# Design review: a nanobody against a Desulfomicrobium receiver domain

The target is a response regulator receiver domain-containing protein from Desulfomicrobium, and the sequence used may be just one domain of it.

Target sequence: MAKILIADDSLFQRLVLSKIVKAQQYDFIEAKNGLEALDILRSHKPDLALLDLNMPELSGLEVLEAASQEGLETDIVVITADIQETTRERCFALGARKILSKPPKEQEVLDALNQLISKN

The binder is a 113-residue nanobody (VHH).

Starting sequence: DVQLQASGGGSVQAGGSLRLSCVASQNTAGLIMMGWYRQVPGSQRERVALIVGNFVIYAGSVEGRFTISRDNAKNSIYLQMNNLKPEDSAVYYCRAFRRKFYWGQGTQVTVSS

Residues are numbered sequentially along each chain, not by an antibody scheme. The target's site spans two helical stretches, one carrying Leu35, Glu36, Leu38, Asp39 and Arg42, the other Glu62, Glu65, Ala66, Gln69 and Glu70. Loop residues Asn33, Glu57 and Leu58 complete a largely acidic surface with a cluster of leucines.

All structures and outcomes here are computed, and none is measured in an experiment. Each variant is made from and compared with the template, meaning the best design up to that point.

## CDR3 and CDR1 around the target's Leu35 and Glu57

The first variant changes the binder's phenylalanine 101 to tyrosine. This CDR3 ring rests against the target's Leu35 and Glu57. Carrying the replacement, the binder is predicted to bind less well than the template. Tyrosine keeps both partners, so the contacts do not explain the loss, though its hydroxyl may be costly to bury.

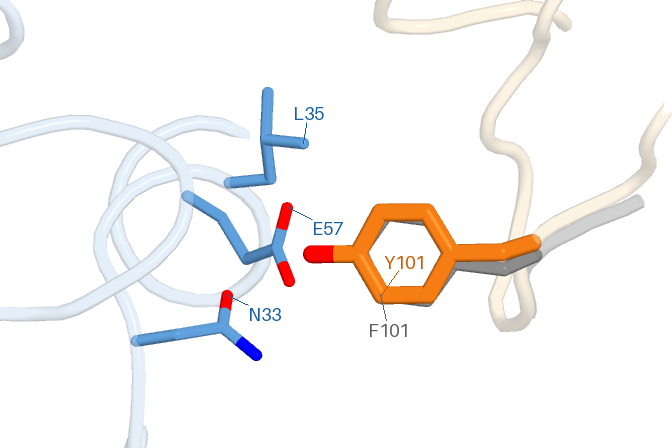
Phenylalanine 101 to tyrosine, with the old side chain in gray, the new one in orange and the target's Asn33, Leu35 and Glu57 in blue. Only one of the repeated predictions is pictured each time, with dashes for its possible hydrogen bonds; the discussion ignores those that don't recur across predictions.

In CDR1, the next replacement is isoleucine 32 to leucine, where the isoleucine touches the target's Asp39 and Arg42. This pushes predicted binding upward, and the variant becomes the template. Leu32 retains those contacts and adds the target's Leu35 and Leu38. Moving the branch one carbon farther from the backbone probably lets the same nonpolar volume fit against these leucines.

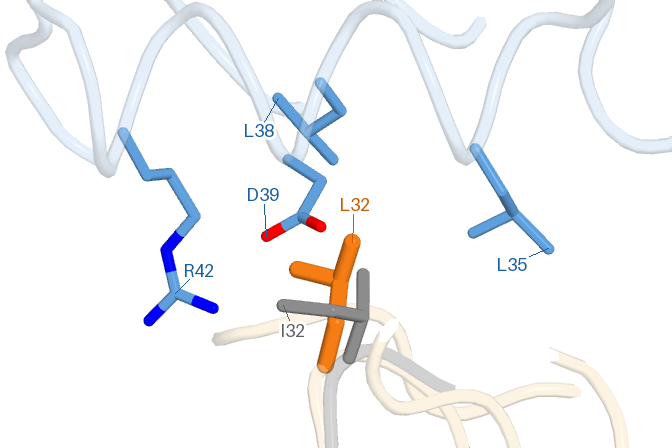
Isoleucine 32 to leucine, with the target's Leu35, Leu38, Asp39 and Arg42.

Arginine 95 to asparagine alters a CDR3 residue that forms a salt bridge with the target's Glu57. Set against the template, the variant's modelled binding is far inferior. Asn95, short and neutral, has no stable contact with the target. The binder's Tyr37 gains a hydrogen bond to Glu57, but this apparently cannot make up for the charge pair.

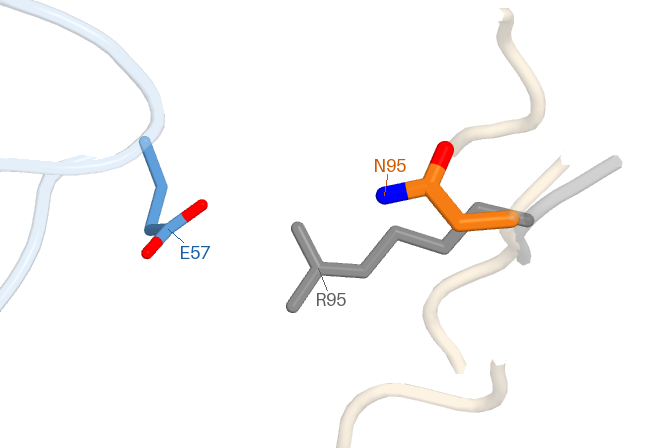
Arginine 95 to asparagine, with the target's Glu57.

## CDR2 across the two helices

The binder's Val52 lies against the target's Leu35 and Leu58. Given valine 52 to leucine, predicted binding drops. Leu52 touches only Leu58, and the binder's Phe55 loses contact with the target's Glu62. The larger side chain may fit poorly here and shift the loop.

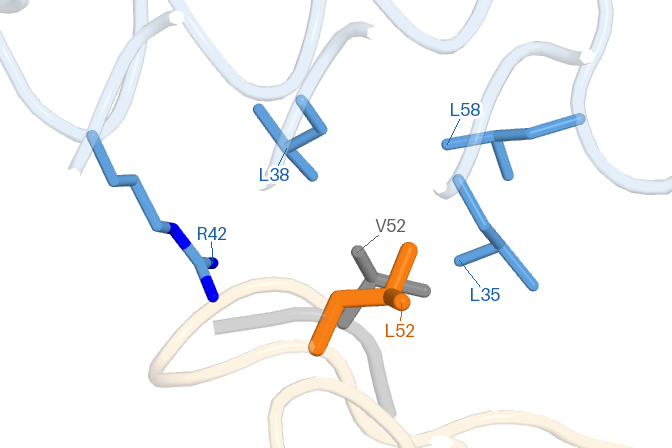
Valine 52 to leucine, with the target's Leu35, Leu38, Arg42 and Leu58.

Glycine 53 to tyrosine puts a ring where the binder only grazes the target's Glu70. The prediction flags this variant as looser than the template. Tyr53 reaches Arg42 and Glu70, but the binder's Leu32 loses Arg42 and its Phe55 loses Glu62. The ring seems to win its contacts by displacing its neighbours.

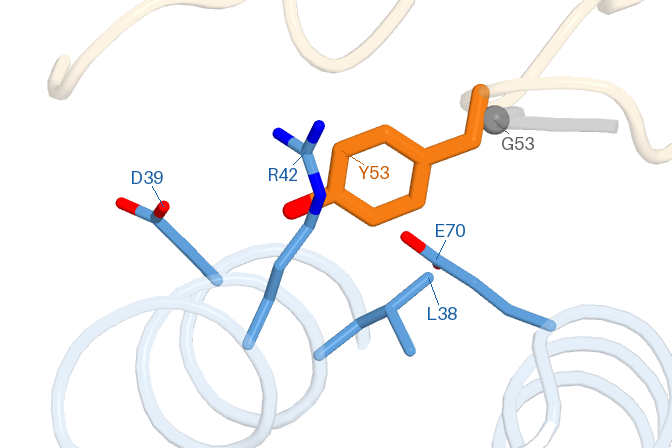
Glycine 53 to tyrosine, with the target's Leu38, Asp39, Arg42 and Glu70.

The binder's Phe55 covers the target's Glu62, Glu65, Ala66 and Gln69. With phenylalanine 55 to arginine, computed binding is impaired. Arg55 lies along Glu65, forms a salt bridge with it and hydrogen-bonds to Gln69, while the binder's Tyr37 gains a hydrogen bond to Glu57. Contact with Glu62 and Ala66 is gone, however. Polar bonds that compete with water plausibly repay less than nonpolar cover over Ala66.

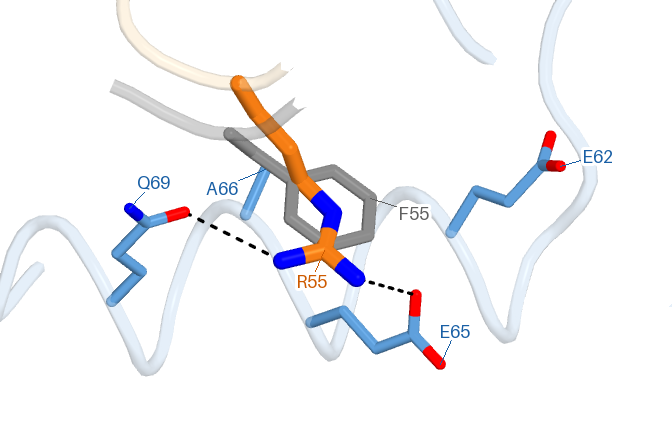
Phenylalanine 55 to arginine, with the target's Glu62, Glu65, Ala66 and Gln69.

Phenylalanine 55 to leucine replaces the same ring on the same stretch of helix. It moves predicted binding up, and Leu55 joins Leu32 in the template. Leucine gives up Glu62 but stays against Glu65, Ala66 and Gln69. That suggests the Glu62 contact is dispensable at this position, and that an aliphatic side chain sits more comfortably over the small alanine.

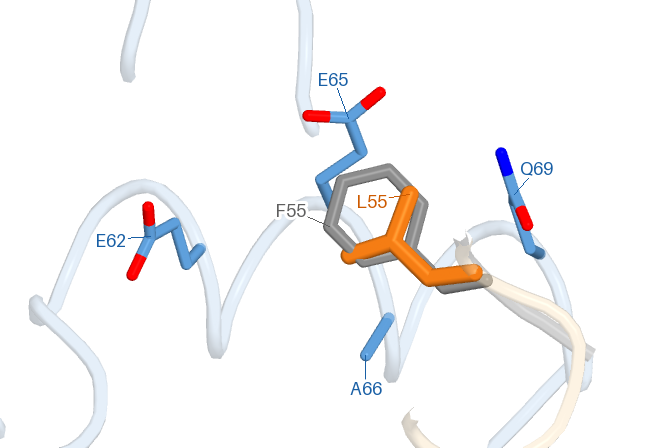
Phenylalanine 55 to leucine, with the target's Glu62, Glu65, Ala66 and Gln69.

Glycine 53 to valine returns to the binder position that just brushes the target's Glu70. The variant's computed binding is superior, so Val53 is carried forward. Valine leans on the target's Arg42, and the backbone of the binder's Leu55 gains a hydrogen bond to Gln69. A compact side chain probably fills the space without the crowding seen with tyrosine, and may also steady the loop.

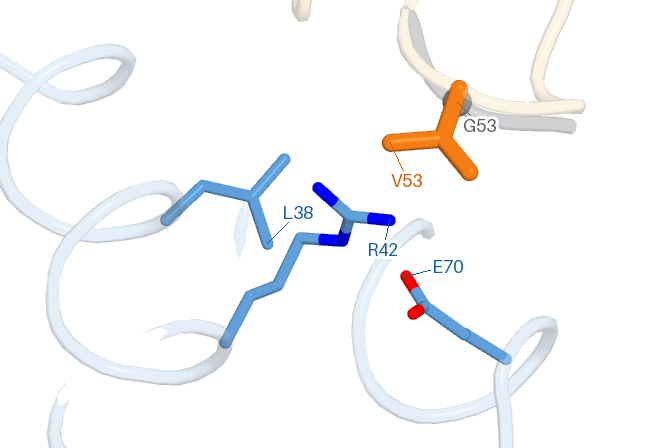
Glycine 53 to valine, with the target's Leu38, Arg42 and Glu70.

Valine 53 to aspartate places a negative charge at that contact with the target's Arg42. Predicted binding falls sharply. The complex cannot be modelled with confidence, so there are no new contacts to interpret. Aspartate might in principle pair with Arg42, but repulsion from the nearby Glu70 and the cost of burying a charge could outweigh that.

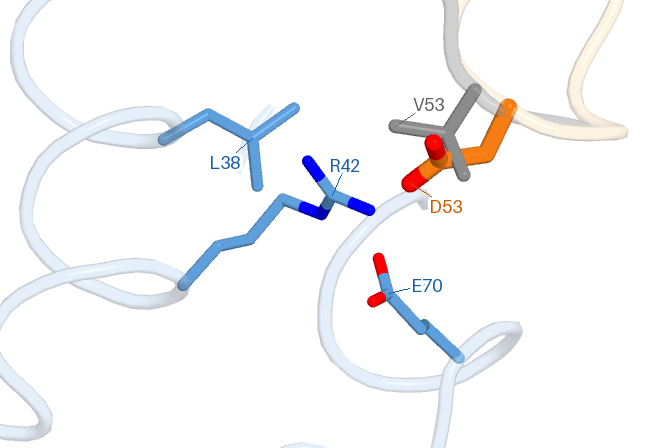
Valine 53 to aspartate, laid onto the earlier design's pose, with the target's Leu38, Arg42 and Glu70.

## Along the three CDR loops

Lysine 100 to threonine changes a CDR3 residue with no lasting hold on the target. It registers as about equal to the template in predicted binding and is not adopted. Thr100 also stays clear, so this positive charge seems to contribute little despite the acidic site.

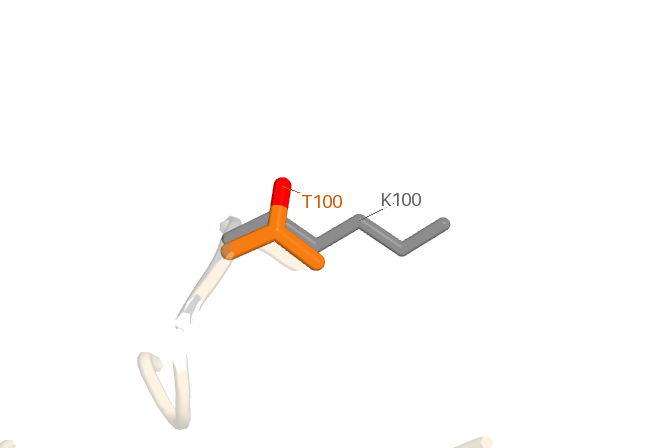
Lysine 100 to threonine, with no target residue close enough to be drawn.

In CDR2, Leu55 touches the target's Glu65 and Ala66, and its backbone hydrogen-bonds to Gln69. Carrying leucine 55 to valine, the binder is expected to bind more weakly. Val55 contacts Ala66 and Gln69 but loses Glu65 and the hydrogen bond. Valine is probably too short to span this stretch of helix as leucine does.

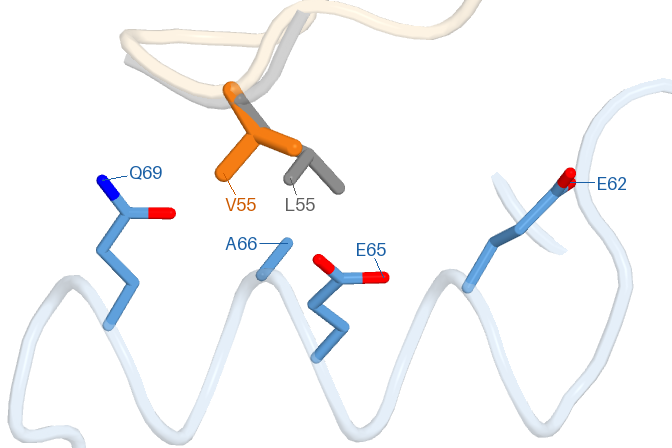
Leucine 55 to valine, with the target's Glu62, Glu65, Ala66 and Gln69.

Glycine 30 to aspartate adds a charge at a CDR1 position that makes no regular contact with the target. Predicted binding hardly moves, and the template keeps its glycine. Asp30 finds no partner either, and is presumably too far from the target's acids for the charge to matter.

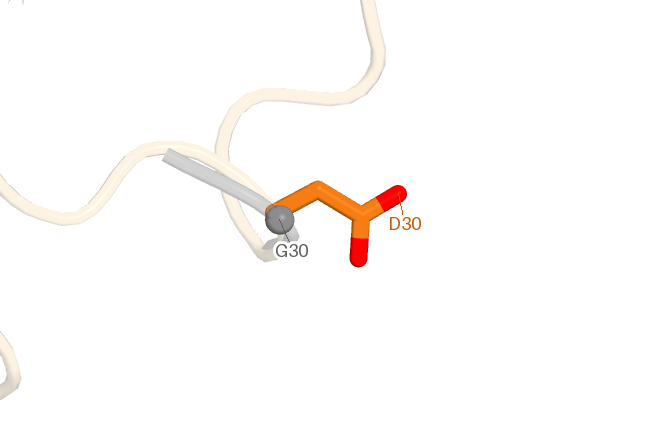
Glycine 30 to aspartate, with no target residue close enough to be drawn.

Arginine 99 to serine shortens a CDR3 side chain in marginal contact with the target's Asp39. Against the template, modelled binding is essentially indistinguishable, and the replacement is left out. Ser99 is just as marginal there. Unlike Arg95, this arginine has no salt bridge to lose, which likely explains the tolerance.

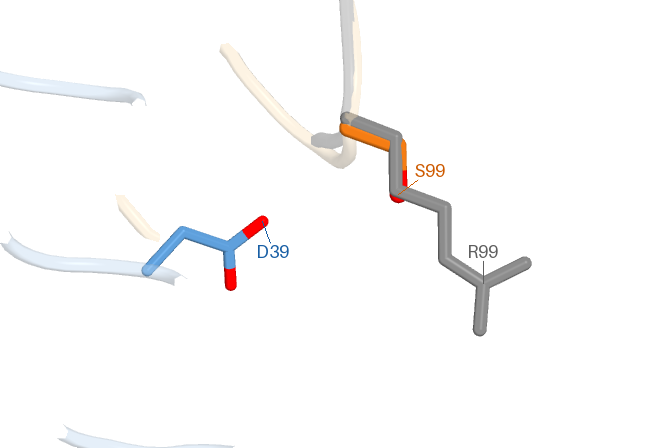
Arginine 99 to serine, with the target's Asp39.

Valine 52 to isoleucine adds a carbon to the CDR2 residue that meets the target's Leu35 and Leu58. Computed binding declines. Ile52 keeps Leu58 and loses Leu35, although the binder's Val53 now reaches Glu70. Both leucine and isoleucine forfeit Leu35, which points to size as the limit, wherever the side chain branches.

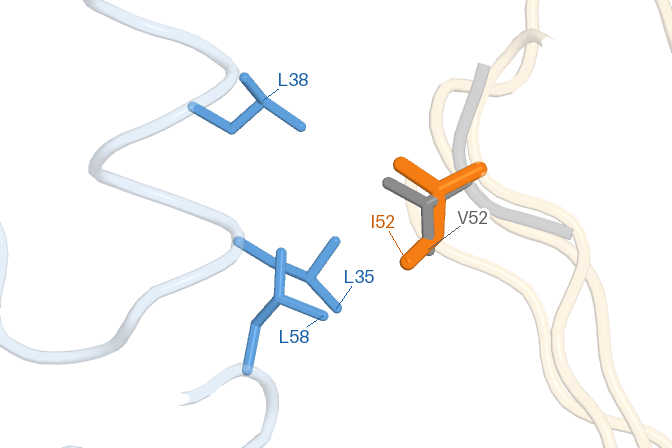
Valine 52 to isoleucine, with the target's Leu35, Leu38 and Leu58.

Asparagine 54 to arginine involves a CDR2 residue that skims the target's Gln69. The prediction puts it roughly level with the template, which is retained. Arg54 only brushes Gln69 and Glu70, and the binder's Val53 picks up Glu70. No salt bridge forms, so the added charge seems to go unused.

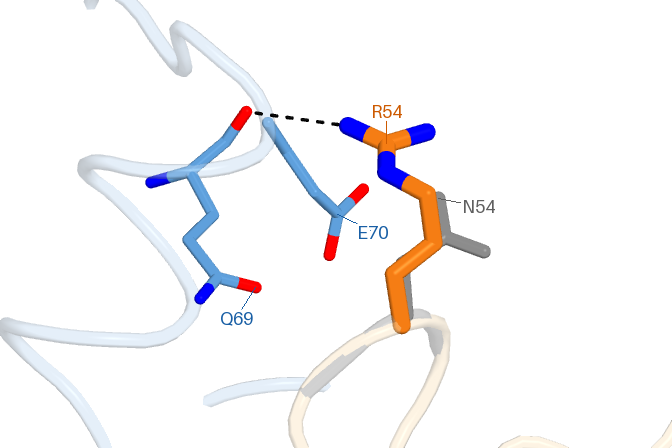
Asparagine 54 to arginine, with the target's Gln69 and Glu70.

Leucine 32 to phenylalanine enlarges the CDR1 residue nestled against the target's Leu35, Leu38, Asp39 and Arg42. Predicted binding is greatly impaired. Phe32 keeps the same partners and the binder's Val53 gains Glu70, but Leu55 loses its backbone hydrogen bond to Gln69 and Phe97 loses the target's Glu36. The ring probably wedges the surfaces apart, disturbing both CDR2 and CDR3.

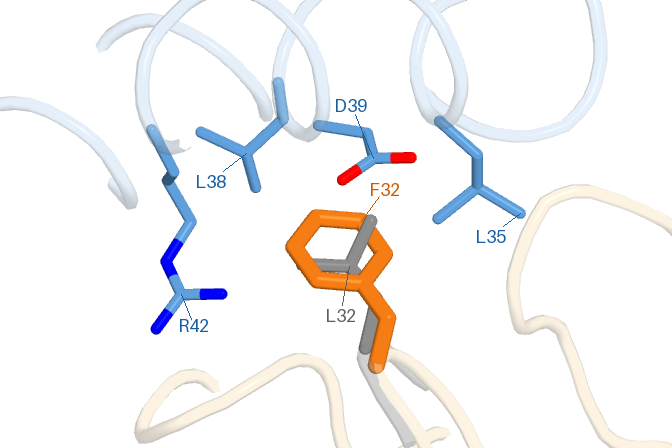
Leucine 32 to phenylalanine, with the target's Leu35, Leu38, Asp39 and Arg42.

## The whole interface

The best design combines isoleucine 32 to leucine, glycine 53 to valine and phenylalanine 55 to leucine. It is predicted to bind far better than the starting nanobody, and its interface is modelled with confidence.

Final sequence: DVQLQASGGGSVQAGGSLRLSCVASQNTAGLLMMGWYRQVPGSQRERVALIVVNLVIYAGSVEGRFTISRDNAKNSIYLQMNNLKPEDSAVYYCRAFRRKFYWGQGTQVTVSS

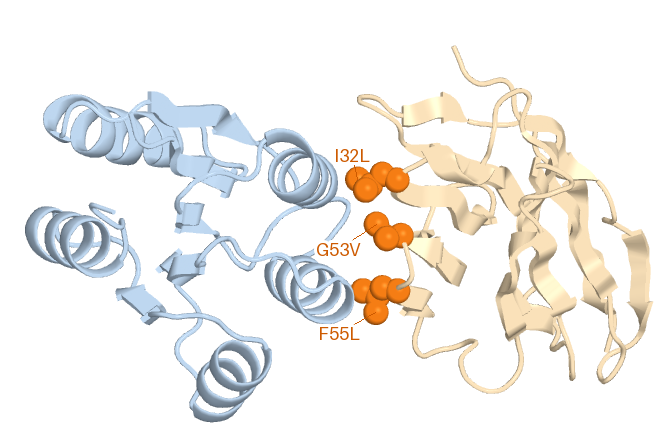
The final complex, with the target in pale blue, the binder in pale orange and the side chains that differ from the start as orange spheres.

On this target, the predictions favor closely sized nonpolar side chains anchored by paired charges. The target's leucine cluster is best served by binder Leu32 against Leu35 and Leu38, Val52 against Leu35 and Leu58, and Phe101 against Leu35. Binder position 53 favors a compact valine beside Arg42. Position 55 favors leucine over Glu65 and Ala66, with its backbone bonded to Gln69. Position 95 favors arginine, long and positive enough to pair with Glu57.

Other binder contacts are present in the model but untested by replacement. Framework Arg47 forms a salt bridge with Glu62 and a hydrogen bond to the Glu57 backbone. Met33 touches Leu35, Ile57 touches Glu62, and Phe97 covers Leu35, Glu36 and Asp39.

The predictions argue most strongly against phenylalanine at binder position 32, aspartate at 53 and losing the salt bridge at 95. They also disfavor enlarging Val52, tyrosine at 53 or 101, and arginine or valine at 55. Charge changes at the peripheral positions 30, 54, 99 and 100 make little predicted difference, so adding positive charge is not expected to help merely because the site is acidic.